Researcher: The target is a CdiI immunity protein domain-containing protein from Neisseria.

Target sequence: MKKDFIVYGQEQRDIVAGGISAVAAVLLEGSEESKRSLLFCLDYYLDPYYGCLHPDSDGIFILLQQCFLTEPSSEVRADIMQLLSDYCDCPLDVLRRYLPDVPKEWREDVLRLLAEP

Starting nanobody: QVQLVESGGGVVQPGRSLRLSCAASGFIVITFYDGWYRQAPGKQRELVASIVVLLGRINYADSVKGRFTISRDNSKNTMYLQMNSLKPEDTAVYYCATEALTTYKLEDYWGQGTQVTVSS

Folding the sequences together gives this model.
Amino acid sequence: MKKDFIVYGQEQRDIVAGGISAVAAVLLEGSEESKRSLLFCLDYYLDPYYGCLHPDSDGIFILLQQCFLTEPSSEVRADIMQLLSDYCDCPLDVLRRYLPDVPKEWREDVLRLLAEP
Amino acid sequence: QVQLVESGGGVVQPGRSLRLSCAASGFIVITFYDGWYRQAPGKQRELVASIVVLLGRINYADSVKGRFTISRDNSKNTMYLQMNSLKPEDTAVYYCATEALTTYKLEDYWGQGTQVTVSS
């Protein structure tokens, strides 16, 4: 049975504290497990409720859209989509521009996200 | 500060080749798009070739298909335009452009241009 329990700790918090470049290095080149742990960590730092909104959050939402387009893992794509759906109030310009390049199995979900006000 | 510098322009006879280079300097988190544009005197700037970098999607203007090839060397953060079978109508100032994330938003950056002249 594949493990569904994703955890993060000080390593992920240190990556987030390193800024958008450190986050990008993991999300573009990291292992599936590393990406998922970092995305779980970002759930805290992209939620304005906690008062710890990351200073690079706008850039991170842009990065997440790009990573979604190129990510081979459907589980990592789902984690990214959840963050964008939950927290992004930006116009999602990258996904809108490259909609024809969205994998077919994800197009309905992306269209629904783009239709949000 | 991101800066783009073109090189490789010049004067050549019809049928010859040139290779343009565009070196990017400065801090870039991720490059979304690279492109070559050209502007002949009295005309609007037009897209010649482009690459959506992470997707590997390449597009060419109809007037240059089969003659021009865009490419990129990620290790040097440099893009190229190989121009073969040059014609007088290819005479223009060639500009490289990139769309990149450097801070909190995507921005476009442009080079200063390099002259290509194809004449007898």
């Amino acid at each position: 049975m594949k493990k569904d329990f994703i955890v993060y700790g000080q390593e992920q918090r240190d990556i987030v504290a390193g800024g958008i470049s450190a986050v990008a290095a993991v999300l573009l080149e990291g292992s599936e497990e590393s990406k998922r742990s970092l995305l779980f960590c970002l759930d805290y730092y992209l939620d304005p409720y906690y008062g710890c909104l990351h200073p690079d959050s706008d850039g991170i939402f842009i990065l997440l859209q790009q990573c979604f387009l190129t990510e081979p893992s459907s589980e990592v794509r789902a984690d990214i989509m959840q963050l964008l759906s939950d927290y992004c109030d930006c116009p999602l310009d990258v996904l809108r521009r490259y909609l024809p390049d969205v994998p077919k199995e994800w197009r309905e979900d992306v269209l629904r996200l783009l239709a949000e006000p | 500060q991101v800066q783009l510098v073109e090189s490789g322009g010049g004067v050549v006879q019809p049928g010859r080749s040139l290779r343009l280079s565009c070196a990017a300097s400065g801090f870039i988190v991720i490059t979304f798009y690279d492109g070559w544009y050209r502007q002949a005197p009295g005309k609007q700037r037009e897209l010649v070739a482009s690459i959506v970098v992470l997707l590997g999607r390449i597009n060419y203007a109809d007037s240059v298909k089969g003659r021009f090839t865009i490419s990129r060397d990620n290790s040097k953060n440099t893009m190229y335009l190989q121009m073969n079978s040059l014609k007088p109508e290819d005479t223009a100032v060639y500009y490289c452009a990139t769309e990149a994330l450097t801070t909190y938003k995507l921005e476009d950056y442009w080079g200063q241009g390099t002259q290509v002249t194809v004449s007898s």

Modeller: Every structure and outcome here reflects a model's prediction of the interface rather than a laboratory measurement.

Researcher: Numbering sequentially along each chain, the first round changes the binder's leucine 101 to tyrosine, in CDR3. What happens?

Modeller: It is predicted to be deleterious. Leucine rests against the target's Ile62, whereas the tyrosine design cannot be placed reliably. The larger ring may not fit there.

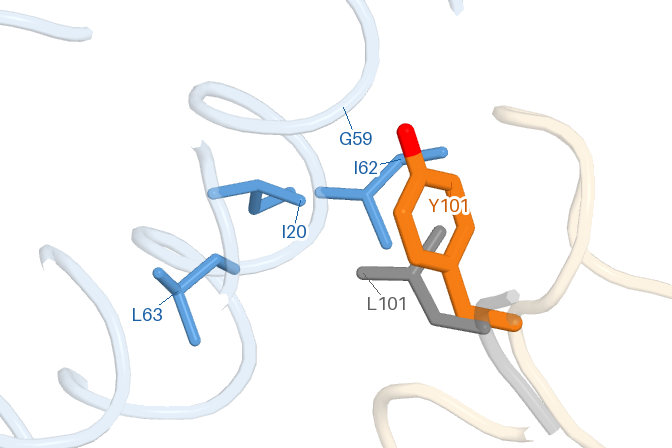
Leucine 101 to tyrosine, with the old side chain gray, the new one orange and target Ile20, Gly59, Ile62 and Leu63 blue. In every panel, a dashed line is a polar contact in that particular model; only those that persist from model to model count as bonds in the text.

Researcher: What about tyrosine 104 to asparagine, also in CDR3?

Modeller: A predicted gain, and it becomes the baseline. Tyrosine touches and hydrogen-bonds to the target's Asp56. Asparagine lies against target Asp56 and Asp58 and hydrogen-bonds to the backbone of Pro55 and Gly59. Its short amide seems suited to the main chain where a loop meets a helix.

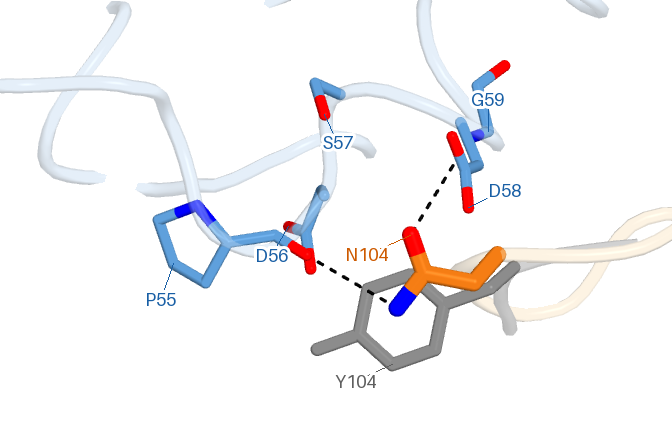
Tyrosine 104 to asparagine, beside target Pro55 through Gly59.

Researcher: And glutamate 99 to aspartate with leucine 101 to lysine, both in CDR3?

Modeller: Computed binding goes down sharply. In the baseline, Glu99 forms a salt bridge with target Arg97, and Leu101 nestles among target Ile20, Gly59, Ile62 and Leu63. The mutant has no dependable placement. Shortening the acid or burying a charge could each be responsible.

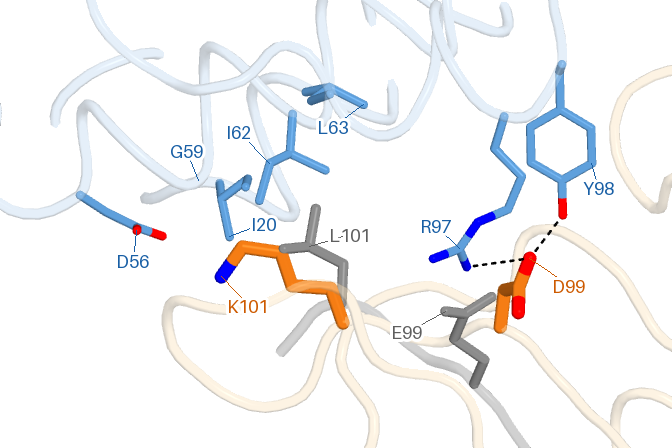
Leucine 101 to lysine and glutamate 99 to aspartate, with target Ile62, Leu63 and Arg97.

Researcher: How does leucine 106 to phenylalanine fare, further along CDR3?

Modeller: It is inferior by the score. Leucine grazes target Ile62, Val94 and Arg97, while the ring presses on Ile62, Asp93 and Val94. Binder Glu99 gains contacts too, but Phe27 loses target Ser21 and Leu55 loses target Tyr98, so the bulk may unsettle packing elsewhere.

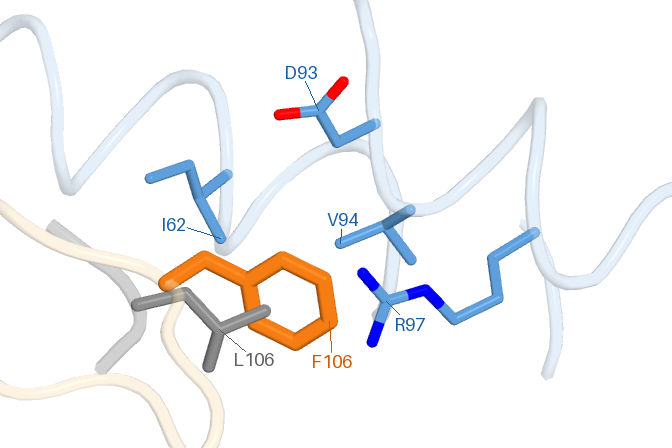
Leucine 106 to phenylalanine, near target Ile62, Asp93, Val94 and Arg97.

Researcher: What of phenylalanine 27 to tyrosine in CDR1, with arginine 57 to histidine in CDR2?

Modeller: The pair is predicted to be neutral and is not kept. Tyrosine adds a hydrogen bond to the existing contact with target Ser21, while histidine replaces the salt bridge to target Asp101 with a hydrogen bond. The effects could cancel, or both be small.

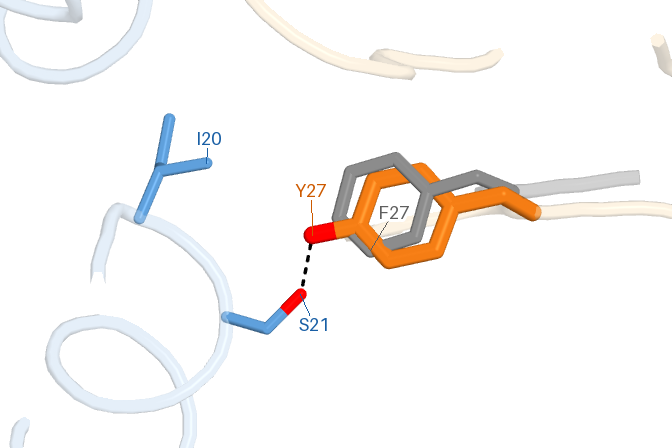
Phenylalanine 27 to tyrosine, beside target Ile20 and Ser21.

Researcher: And threonine 103 to phenylalanine, in CDR3?

Modeller: Computed binding holds level, so threonine stays. Both side chains only skim target Ile20 and Gly59, and the ring apparently finds nothing more to grip.

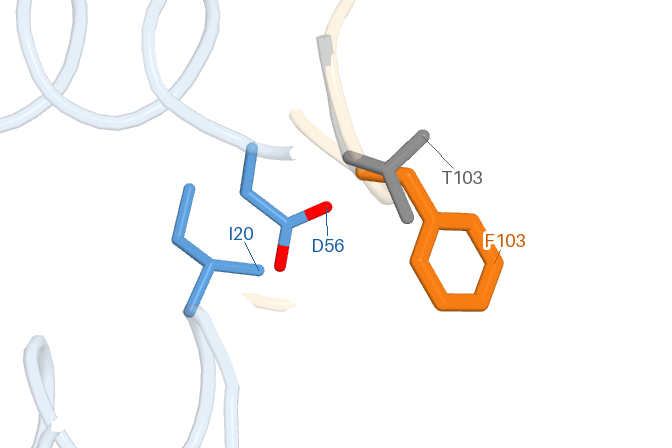
Threonine 103 to phenylalanine, near target Ile20 and Asp56.

Researcher: This round pairs leucine 101 to phenylalanine with leucine 106 to alanine.

Modeller: That is a predicted loss. Phe101 keeps target Ile20 and Gly59 but trades Ile62 and Leu63 for Asp56, and Ala106 only brushes target Ile62. The binder shifts, rearranging its CDR1 contacts. Leaving the hydrophobic patch may be costly, though neither mutation is tested alone.

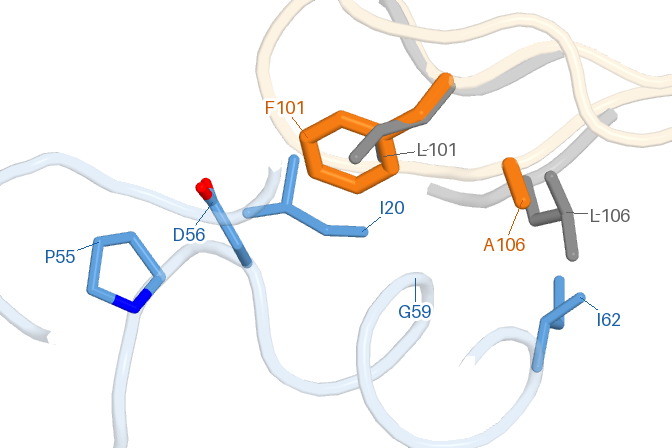
Leucine 101 to phenylalanine and leucine 106 to alanine, with the old binder laid onto the new pose near target Ile20, Asp56, Gly59 and Ile62.

Researcher: What does valine 29 to glutamine do in CDR1?

Modeller: It brings a large predicted loss. Either residue contacts target Ile20, but binder Phe27 now loses target Ser21, and binder Ile30 loses target Leu28. A longer, polar side chain seems to disturb the loop's seating.

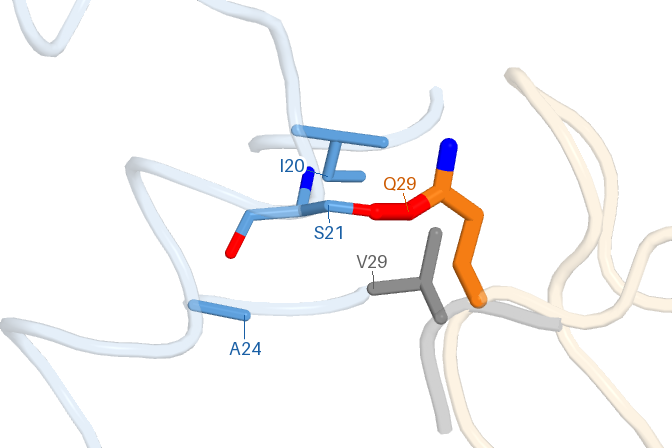
Valine 29 to glutamine, facing target Ile20, Ser21 and Ala24.

Researcher: And leucine 55 to tyrosine, in CDR2?

Modeller: It is about equal by the score and is not carried forward. Leucine lies against target Tyr98 and Asp101, while tyrosine keeps only Asp101, at no evident cost.

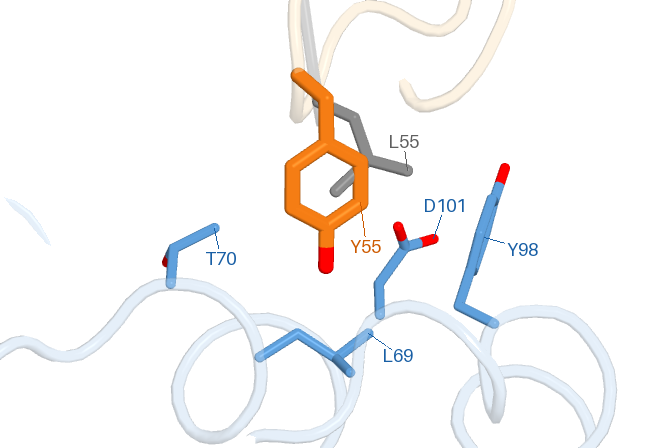
Leucine 55 to tyrosine, with target Leu69, Thr70, Tyr98 and Asp101.

Researcher: How about valine 29 to leucine?

Modeller: Computed binding goes down. Leucine reaches target Ser21 as well as Ile20, but binder Phe27 loses that serine and binder Ile30 loses target Leu63. Since leucine is hydrophobic too, length probably matters here along with polarity.

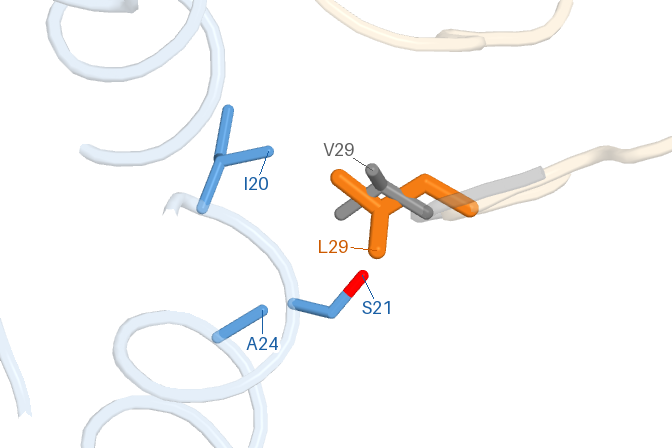
Valine 29 to leucine, facing target Ile20, Ser21 and Ala24.

Researcher: And asparagine 104 to threonine?

Modeller: It is predicted to be neutral, so asparagine remains. Threonine gives up the backbone hydrogen bonds to target Pro55 and Gly59 and only grazes that stretch. The contacts do not explain why this is tolerated.

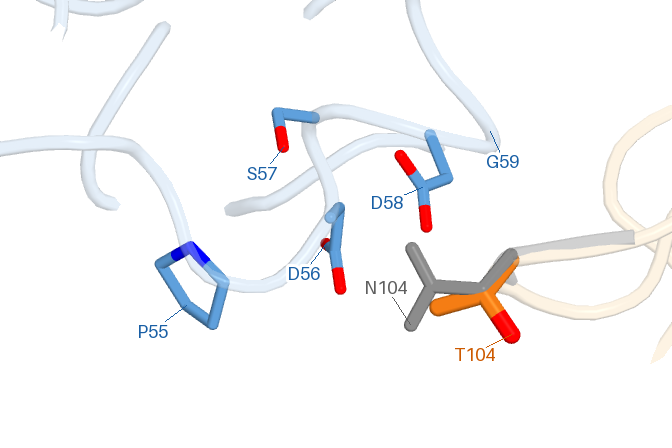
Asparagine 104 to threonine, beside target Pro55 through Gly59.

Researcher: What happens with isoleucine 30 to threonine, in CDR1?

Modeller: Computed binding goes up, and the mutation joins the baseline. Isoleucine leans on target Leu28 and Leu63, whereas threonine sits against target Gln66 and hydrogen-bonds to it. Pairing a hydroxyl with that amide plausibly outweighs the lost hydrophobic contact.

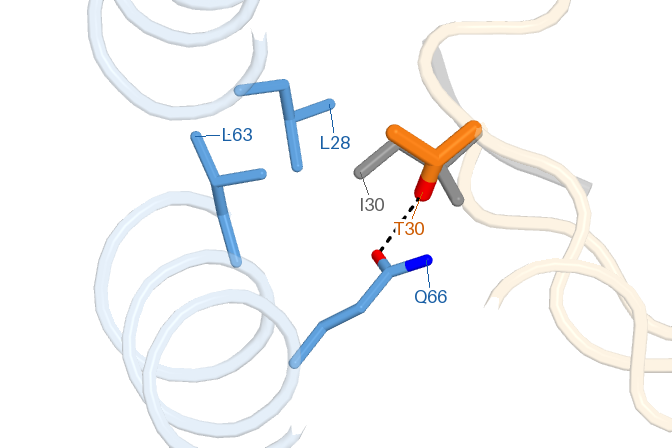
Isoleucine 30 to threonine, among target Leu28, Leu63 and Gln66.

Researcher: And phenylalanine 27 to glutamate together with threonine 30 to tryptophan?

Modeller: They are predicted to be strongly deleterious. Glu27 loses the ring's contact with target Ser21 and finds no stable partner. Trp30 touches target Leu28 and Gln66 but lacks threonine's hydrogen bond. Either change could account for the drop.

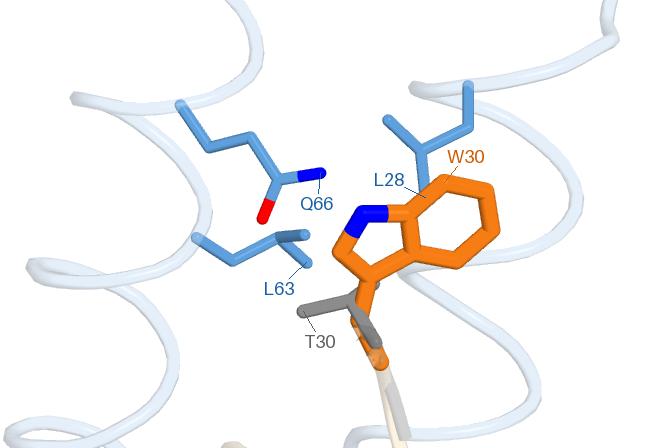
Threonine 30 to tryptophan, among target Leu28, Leu63 and Gln66.

Researcher: What about tyrosine 33 to glutamine in CDR1, with threonine 103 to serine in CDR3?

Modeller: The pair is predicted to be beneficial, and both enter the baseline. Tyr33 has no lasting contact, while Gln33 just reaches target Tyr98. Ser103, like threonine, skims target Ile20 and Gly59. Elsewhere, binder Phe32 trades target Ile62 for Tyr98, binder Leu101 gains target Gly59, and binder Thr30 stops packing against target Gln66. The benefit may be indirect, and cannot be assigned to either mutation.

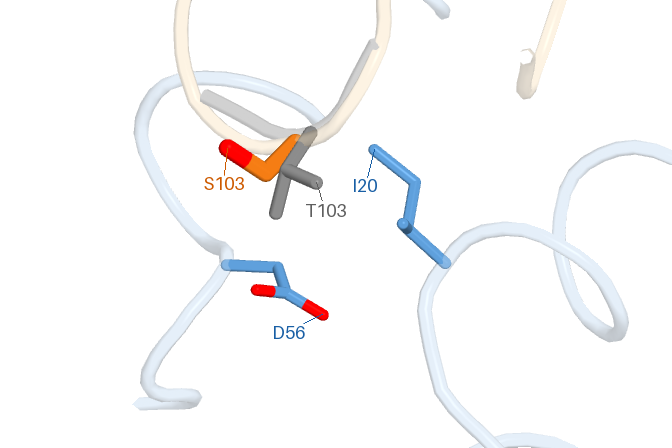
Threonine 103 to serine, near target Ile20 and Asp56.

Researcher: How does leucine 55 to phenylalanine compare?

Modeller: Computed binding is essentially unchanged, and leucine stays. The ring keeps target Tyr98 and Asp101 and adds Leu69, while other contacts reshuffle. As with tyrosine, there seems to be room for a ring but no reward.

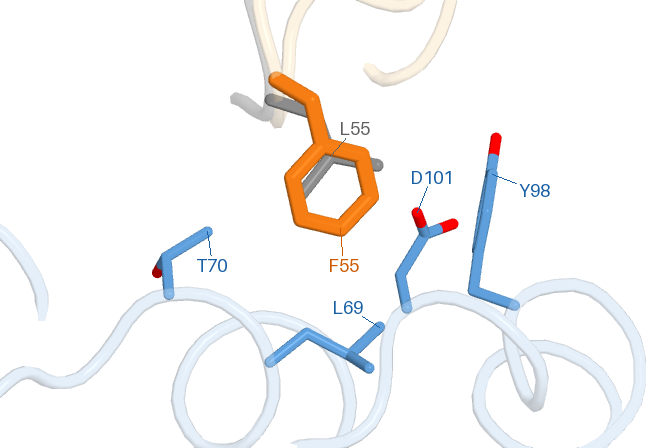
Leucine 55 to phenylalanine, with target Leu69, Thr70, Tyr98 and Asp101.

Researcher: And valine 29 to arginine in CDR1, with valine 52 to threonine in CDR2?

Modeller: That is far inferior by the score. Arg29 leaves target Ile20 to hydrogen-bond with Ser21, which binder Phe27 again loses. Thr52 keeps valine's contact with target Tyr98. Earlier rounds make the long residue at 29 the likelier cause, though this round does not isolate it.

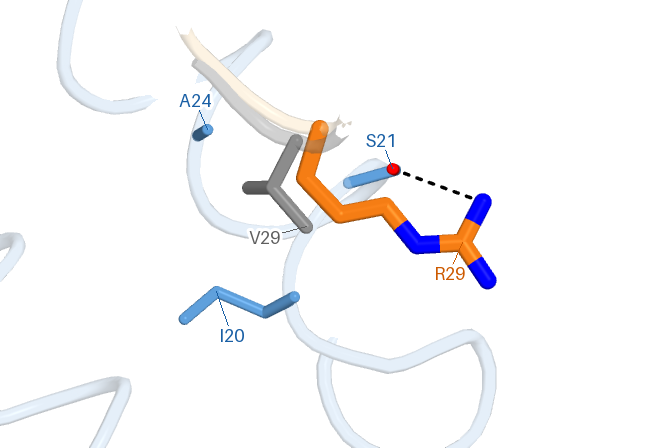
Valine 29 to arginine, facing target Ile20, Ser21 and Ala24.

Researcher: What does lysine 105 to arginine do in CDR3?

Modeller: It is predicted to be neutral, and the baseline stands. Both positive side chains merely brush target Ile62, so the swap changes little at the interface.

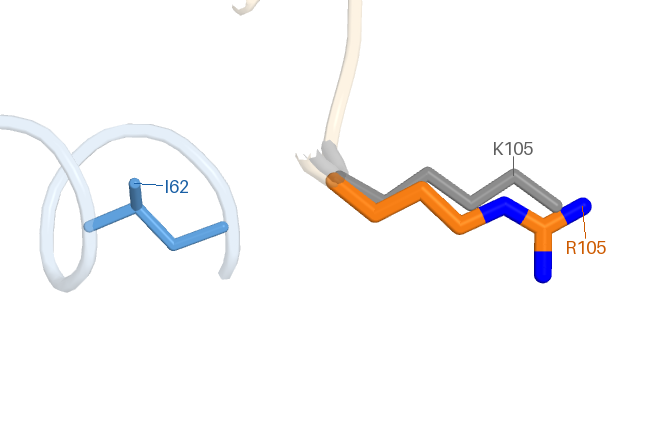
Lysine 105 to arginine, near target Ile62.

Researcher: Which design is best overall?

Modeller: The one combining isoleucine 30 to threonine, tyrosine 33 to glutamine, threonine 103 to serine and tyrosine 104 to asparagine. It is far superior to the start by the score, with a confidently predicted interface.

Its sequence is: QVQLVESGGGVVQPGRSLRLSCAASGFIVTTFQDGWYRQAPGKQRELVASIVVLLGRINYADSVKGRFTISRDNSKNTMYLQMNSLKPEDTAVYYCATEALTSNKLEDYWGQGTQVTVSS

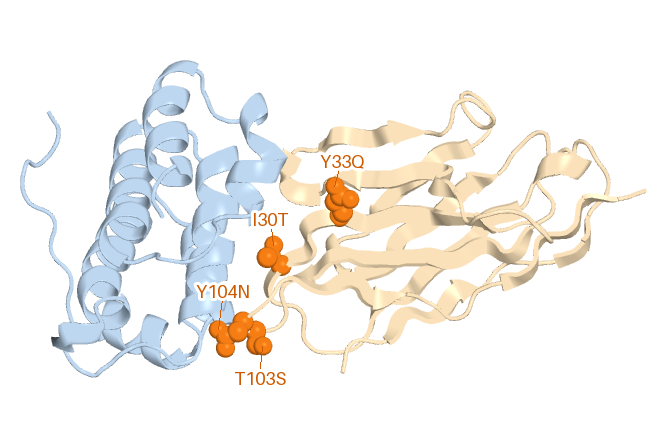
The final complex, with the target pale blue, the binder pale orange and side chains that differ from the start as orange spheres.

Researcher: So what does this target want from a binder?

Modeller: The predictions favor compact hydrophobic side chains against its helices: Val29 on target Ile20, and Leu101 on target Gly59, Ile62 and Leu63. Among the binder's aromatics, Phe27 covers target Ser21, and Phe32 spans target Gln66, Val94, Arg97 and Tyr98. In CDR2, Val52 and Leu55 meet target Tyr98, and Leu54 meets target Gln66. Binder Glu99 and Arg57 supply opposite charges for target Arg97 and Asp101.

Small polar residues are favored at binder positions 30 and 104, threonine at the first and asparagine or threonine at the second, as is the pairing of Gln33 with Ser103. Rings at 55 or 103 bring no predicted gain. The predictions argue against longer side chains at 29, rings at 101 or 106 and, less certainly, a charge at 101 or changes that pull Phe27 off the target.